# Tuning a nanobody against a Eubacteriales phosphoesterase

An aspartate on a β-strand was the most distinctive residue of this site on the target, a phosphoesterase from Eubacteriales: three side chains of the starting nanobody converged on it. All structures and binding effects here were computed, so experiments might show something different.

Target sequence: MLRIIVMSDSHKNFDNVLKIVEKHNDADLFLHLGDGEHDFEDVMALYPDKNYDHVCGNCDFYSLAPAFNLIKADGKRIFFTHGHIYHVKFGIKELLYAAQGRGADIVLYGHTHNSYIEYIDGMHVVNPGSCSGMGGSATYAIIDITKAGVVPIIVKL

Starting nanobody: QLQLVETGGGLVKPGGSLRLSCVVSGFTVRDYGMAWVRQAPGKELEWVSTIHARFDIIYYEDSVRGRFTISTDNAKNTLYLQMSSLKPEDTAVYYCARTRRNGRSVDRDDGPWGQGTQVTVSS

Modelled complex:
């Protein structure tokens, strides 16, 4: 079993990013989907021996991170993005088209601050929501890759 | 004991090719971010490329994209840098290292772990 922790839109809430990483000390990979690059980088500096990756959001000015990436974990292709370049606030059809063209098994996006899990056209589509706590609720996602398949879960802080 | 040994450097003409190797002991290359960095005479350390083989995460510095290929042989616990279309500007000592940050820069605390291997691109 491989465990991936997915968070997004931390918007200067370093403490919530830190809580997530400390709670899941044994996770195999931590992903941040944008709009909180400095929060994530600050936690990486405290726990430098964990595995991380991230993409930039529309609020991550001067970021060197890409707007999307495609990675592979235990034979599953994971397409992840903040989603602003695919206009996800107006629907996810552009996002799904881009991900499907890249052979994604798992699609991760943020930007909307709304947690979401669906299985669409052979892809697990997941939005972890916002871990910032603005609006009263902070969420993130756990993606477990098992022999039986992919198990996405939304977790409230 | 963590050890990294770089080999494969040498003198090559512009347009030529070299393959650098980094043999690692003390940890499993597949499980960590690994990087190539370089230092030209009188210059600061410059990040070149990063790989995390477990997750197929690969990044290149812009000036080497399309010319250099980073890879691992997990059975030999070895990191590679295949360099082609070499330019005089690629002249440097090349080091391999385990990366501690997002894998697209040199952290001043991420010192090179080996002695380095000299690459000289000259007519």
């Amino acid at each position: 079993m491989l465990r991936i922790i997915v968070m997004s839109d931390s918007h200067k809430n370093f403490d919530n990013v830190l809580k997530i990483v400390e709670k899941h000390n044994d996770a195999d990979l931590f992903l941040h989907l944008g709009d909180g690059e400095h929060d994530f980088e600050d936690v990486m500096a405290l726990y430098p021996d964990k595995n991380y990756d991230h993409v930039c959001g529309n609020c991550d000015f001067y970021s060197l991170a890409p707007a999307f990436n495609l990675i592979k974990a235990d034979g599953k292709r994971i397409f992840f993005t903040h989603g602003h370049i695919y206009h996800v606030k107006f629907g996810i059809k552009e996002l799904l088209y881009a991900a499907q063209g890249r052979g994604a098994d798992i699609v991760l996006y943020g930007h909307t601050h709304n947690s979401y899990i669906e299985y669409i056209d052979g892809m697990h589509v997941v939005n972890p929501g916002s871990c910032s706590g603005m609006g009263g609720s902070a969420t993130y996602a756990i993606i477990d890759i098992t022999k039986a398949g992919v198990v996405p879960i939304i977790v409230k802080l | 004991q963590l050890q990294l040994v770089e080999t494969g450097g040498g003198l090559v003409k512009p347009g030529g090719s070299l393959r650098l190797s980094c043999v690692v002991s003390g940890f499993t290359v597949r499980d960590y971010g690994m990087a190539w960095v370089r230092q030209a005479p009188g210059k600061e350390l410059e990040w070149v490329s990063t790989i995390h083989a477990r997750f197929d995460i690969i990044y290149y510095e812009d000036s080497v994209r399309g010319r250099f290929t980073i890879s691992t042989d997990n059975a030999k616990n070895t990191l590679y840098l295949q360099m082609s279309s070499l330019k005089p500007e690629d002249t440097a000592v090349y080091y391999c290292a385990r990366t501690r940050r997002n894998g697209r820069s040199v952290d001043r605390d991420d010192g090179p772990w080996g002695q380095g291997t000299q690459v000289t691109v000259s007519s």

Numbering is sequential along each chain and follows no antibody scheme. That aspartate, Asp53, met the binder's Ile57 and Tyr59 from CDR2 and Arg104 from CDR3. Nearby, binder Phe55 lay on a largely nonpolar patch and His52 hydrogen-bonded to target Asn51. Binder Arg54 and Arg100 formed salt bridges with target Asp28 and Asp49, respectively.

## 1. Tyr59→Gly

Tyr59→Gly was predicted to bind far more weakly than the start. The tyrosine had hydrogen-bonded to target Asp53 and Asn69 while resting against Asp53 and Pro66. Glycine has no side chain to do either job, which probably explains why no reliable complex emerged. The start remained the running best.

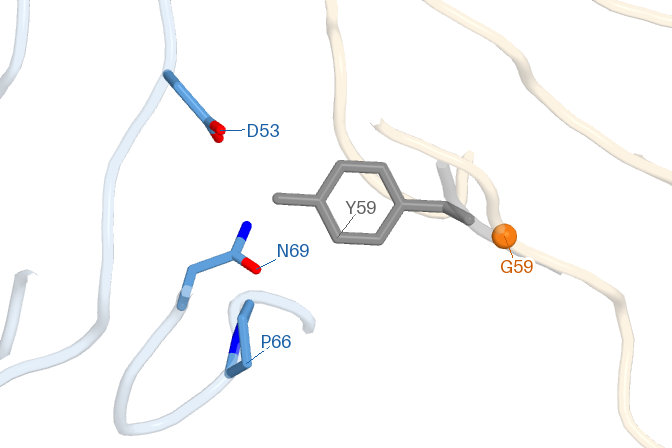
Tyr59→Gly beside target Asp53, Pro66 and Asn69, with the old side chain in gray, the new residue in orange and the target's residues in blue. In every panel, a dashed line is a polar contact in that particular model; only those that persist from model to model count as bonds in the text.

## 2. Arg101→Gly

With Arg101→Gly, the complex was expected to form more readily. This CDR3 arginine had only grazed target Ala45, whereas glycine made a backbone-to-backbone hydrogen bond with target Pro48. Glycine's flexibility may have let the loop settle into that bond. Binder Arg104 lost its contact with target Ala65, but the substitution was carried forward.

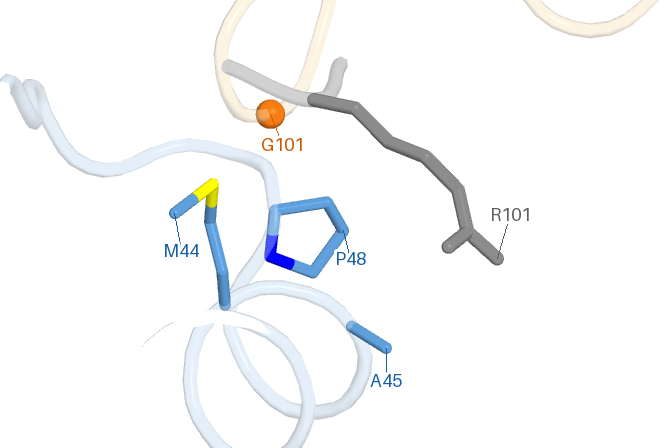
Arg101→Gly with target Met44, Ala45 and Pro48.

## 3. Asp56→Arg

Carrying Asp56→Arg, the binder was predicted to attach far less firmly. In the running best, this CDR2 aspartate lightly brushed target Leu70, Ile71 and Lys72. The variant could not be placed with confidence and was dropped. A long, positive side chain beside that lysine may have been unwelcome, though such light contacts left the cause uncertain.

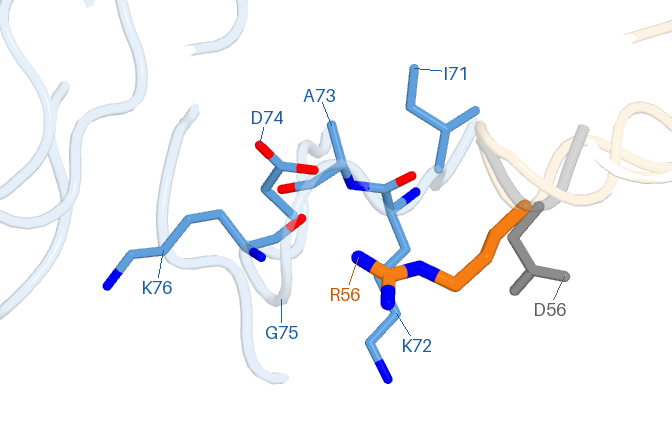
Asp56→Arg laid onto the earlier pose, with target residues Ile71 through Lys76.

## 4. Gly103→Leu

Gly103→Leu helped predicted binding. The CDR3 glycine had no steady partner, while leucine just reached target Tyr52 and Asp53, and binder Arg104 regained its contact with target Ala65. The gain may have come from a little extra buried surface or from a less floppy loop. Leu103 joined Gly101 in the running best.

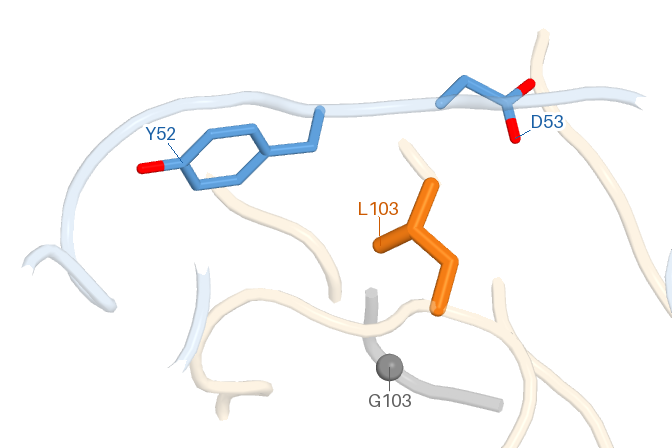
Gly103→Leu with target Tyr52 and Asp53.

## 5. Gly101→Arg

Against the running best, Gly101→Arg gave weaker computed binding. The restored arginine lay against target Met44, Ala45 and Pro48, but the backbone hydrogen bond to Pro48 disappeared. Together with trial 2, this suggested that the main-chain fit was worth more than the added side-chain contact. Gly101 stayed.

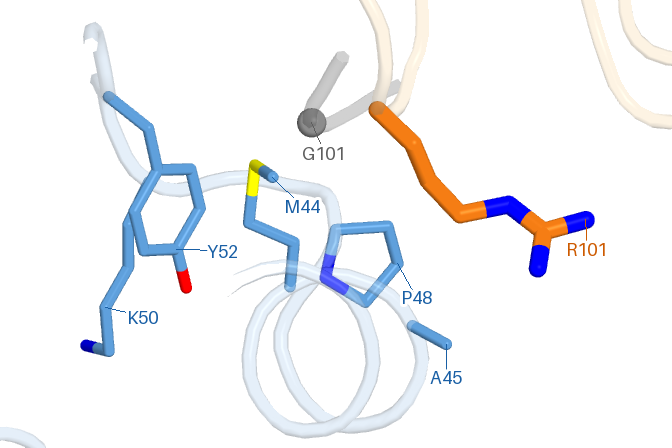
Gly101→Arg with target Met44, Ala45, Pro48, Lys50 and Tyr52.

## 6. Phe55→Val

After Phe55→Val, the complex was predicted to form far less readily. The CDR2 phenylalanine had nestled among target Leu2, Asp28, Leu29, Asn51 and Ala73, its backbone hydrogen-bonded to that of target Lys72. Valine gave no trustworthy binding geometry. It is also hydrophobic, but was probably too short to cover the patch, and Phe55 was retained.

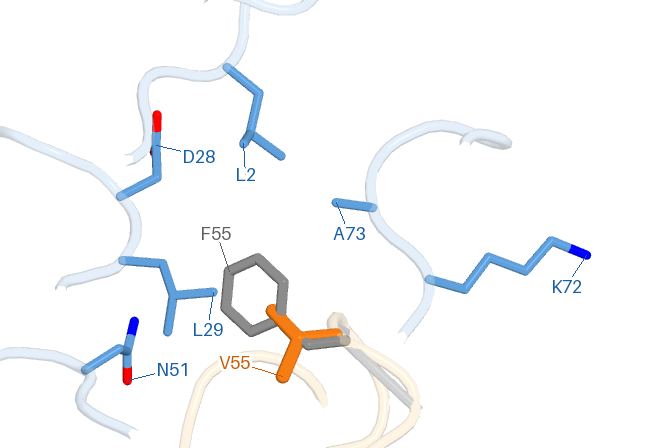
Phe55→Val laid onto the earlier pose, with target Leu2, Asp28, Leu29, Asn51, Lys72 and Ala73.

## 7. Phe55→Asp

With Phe55→Asp, the binder was expected to hold the target far less firmly. Again there was no dependable complex to inspect. Besides removing the ring, this substitution would put a negative charge near the target's leucines and Asp28, where shedding its water would likely be costly. It was discarded.

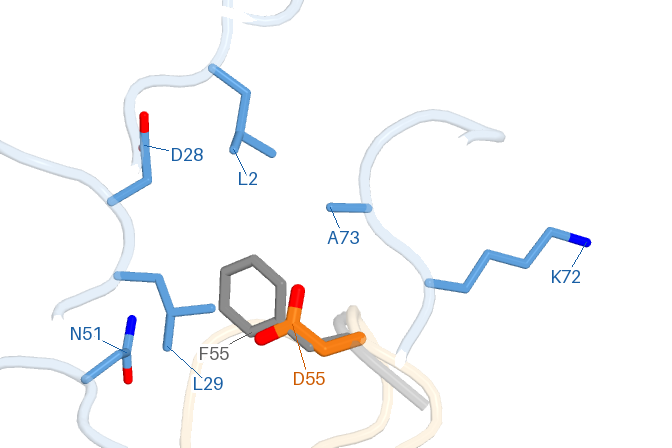
Phe55→Asp laid onto the earlier pose, with target Leu2, Asp28, Leu29, Asn51, Lys72 and Ala73.

## 8. Ile57→Pro

Ile57→Pro severely hindered modelled binding. Isoleucine had spanned target Asp53 and Ile71, but proline kept only Ile71, and binder Tyr59 came away from target Pro66. A new salt bridge from binder Arg98 to target Asp49 did not compensate. Proline restricts the backbone, so it may have distorted this stretch of CDR2. Ile57 was kept.

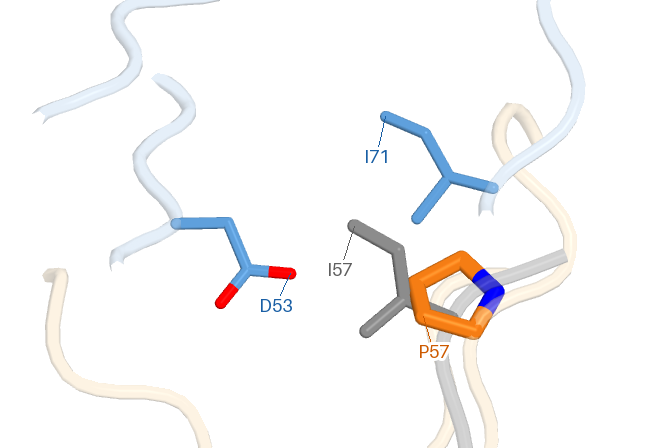
Ile57→Pro with target Asp53 and Ile71.

## 9. Tyr59→Phe

Tyr59→Phe came out far weaker than the running best in predicted binding. The ring still lay against target Asp53 and Pro66 and also touched Asn69, but the hydrogen bonds to Asp53 and Asn69 were gone. Elsewhere, binder Arg104 gained a hydrogen bond to the backbone of target His54, and binder Phe55 lost touch with target Leu2. Since phenylalanine lacks only tyrosine's hydroxyl, the missing bonds were the likeliest cause. Tyr59 stayed.

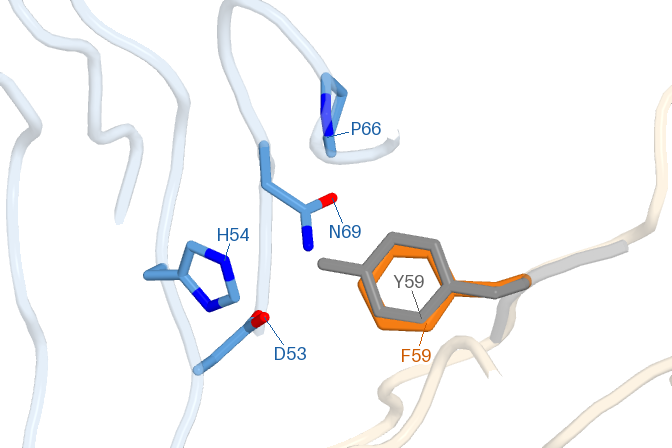
Tyr59→Phe with target Asp53, His54, Pro66 and Asn69.

## 10. Thr99→Ile

With Thr99→Ile, the complex was predicted to form more readily. Neither residue at this CDR3 position touched the target consistently, so the contacts did not explain the gain, although an effect on loop shape was possible. Ile99 was carried forward alongside Gly101 and Leu103.

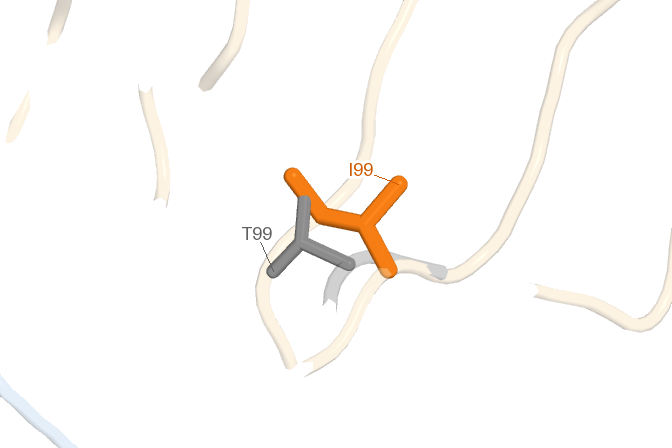
Thr99→Ile, with no target residue close enough to be drawn.

## 11. Tyr59→Phe

Carrying Tyr59→Phe, now on the Ile99 background, the binder was expected to attach far less firmly. The ring again kept its contacts with target Asp53 and Pro66 while the hydrogen bonds to Asp53 and Asn69 vanished. This time no other contacts changed, which pointed more directly to the hydroxyl. The running best was unchanged.

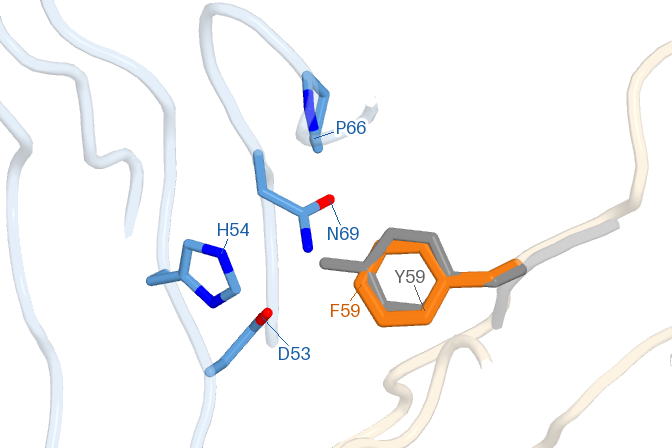
Tyr59→Phe beside target Asp53, His54, Pro66 and Asn69.

## 12. Arg100→His

Arg100→His hindered predicted binding. Histidine preserved this CDR3 position's contact with target Pro48 but lost the salt bridge to target Asp49. Being shorter and mostly uncharged at neutral pH, it was presumably a poor partner for that carboxylate. Arg100 was retained.

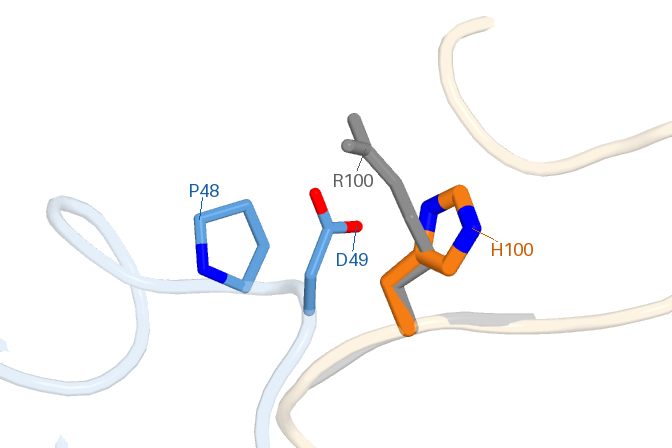
Arg100→His with target Pro48 and Asp49.

## 13. Tyr59→Pro

Relative to the running best, Tyr59→Pro gave far weaker computed binding. The variant found no convincing placement and was set aside. Proline offered neither an aromatic ring for target Pro66 nor a hydroxyl for target Asp53 and Asn69, and it may also have strained the binder's backbone.

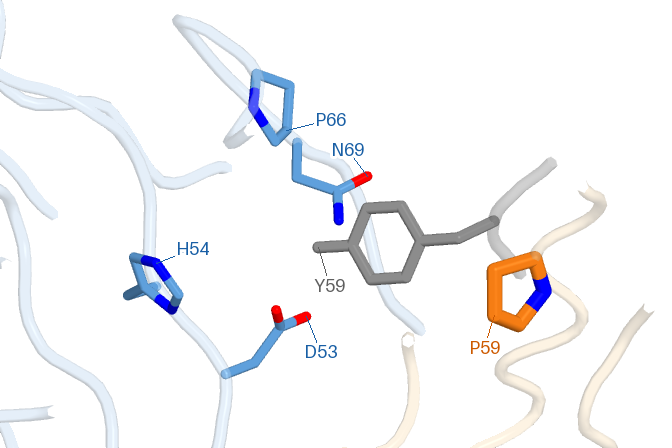
Tyr59→Pro with target Asp53, His54, Pro66 and Asn69.

## 14. Arg54→His

After Arg54→His, the complex was expected to form less readily. The CDR2 arginine had leaned on target Asp28 and formed a salt bridge with it, whereas histidine merely skimmed target Leu2, Lys72 and Asp74. As at binder position 100, losing a charge pair was the probable cost. Arg54 stayed.

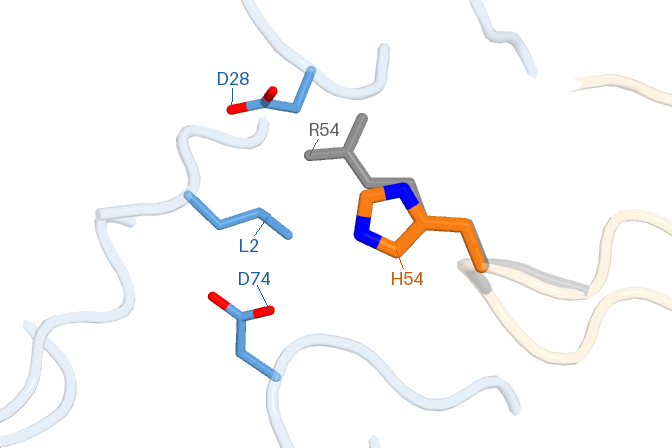
Arg54→His with target Leu2, Asp28 and Asp74.

## 15. Ser105→Gly

Carrying Ser105→Gly, the binder was predicted to attach about as firmly as before. Neither serine nor glycine made lasting contact with the target, consistent with a CDR3 side chain that contributed little to the interface. The substitution was not adopted.

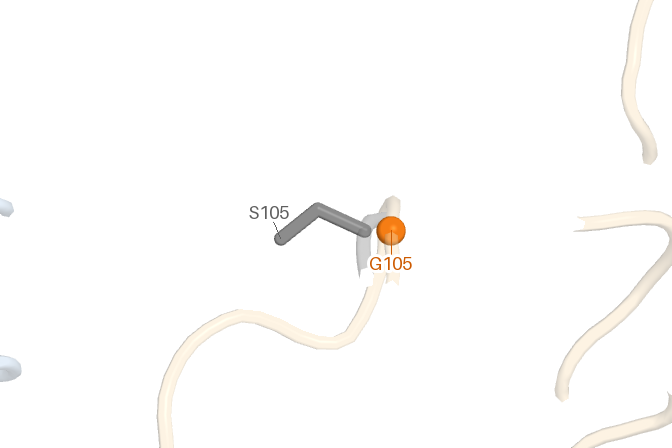
Ser105→Gly, with no target residue near enough to be drawn.

## 16. Tyr59→Leu

Tyr59→Leu greatly hindered modelled binding. Leucine gave up the tyrosine's contacts with target Asp53, Pro66 and Asn69 and met Ile71 instead, as the nanobody shifted position. Binder Phe55 and Asp56 gained backbone hydrogen bonds with target Asp74, and Asp56 also bonded to the backbone of target Gly75. However, binder His52 left target Asn51, and binder Arg54 lost its salt bridge to target Asp28. The tyrosine therefore seemed to help position the whole of CDR2, and it was kept.

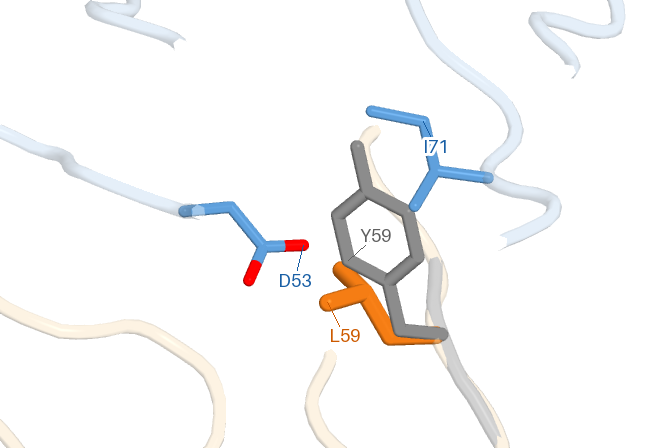
Tyr59→Leu with target Asp53 and Ile71, the old binder laid onto the new pose.

## The best design and what the target wants

The best design combined Thr99→Ile + Arg101→Gly + Gly103→Leu. It ranked far above the start in predicted binding, and its interface was modelled with confidence.

Final nanobody: QLQLVETGGGLVKPGGSLRLSCVVSGFTVRDYGMAWVRQAPGKELEWVSTIHARFDIIYYEDSVRGRFTISTDNAKNTLYLQMSSLKPEDTAVYYCARIRGNLRSVDRDDGPWGQGTQVTVSS

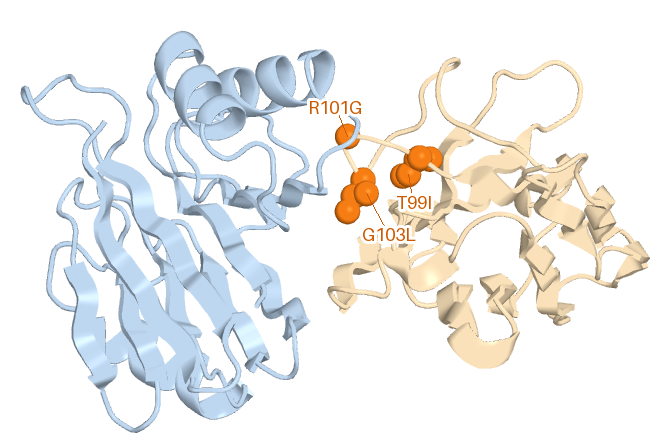
The whole final complex, with the target in pale blue, the binder in pale orange and the side chains that differ from the start as orange spheres.

The predictions favored an interface anchored by two aromatic residues in CDR2. Binder position 59 needed tyrosine, apparently for a hydroxyl that reached target Asp53 and Asn69 while the ring rested on Pro66. Position 55 did best with a large hydrophobic ring against target Leu2, Leu29 and Ala73. Between them, binder Ile57 supplied nonpolar contact with target Ile71. Binder His52 also engaged target Asn51, though it was never varied.

Around that core, the predictions preferred long, positive side chains at binder positions 54 and 100, facing target Asp28 and Asp49. In CDR3 they favored glycine at 101, bonded to the backbone of target Pro48, along with leucine at 103 and, for unexplained reasons, isoleucine at 99.

By the same predictions, the changes to avoid in the binder were removing the hydroxyl or ring at 59, a small or acidic residue at 55, arginine at 56 or 101, proline at 57, and histidine in place of the arginines at 54 and 100.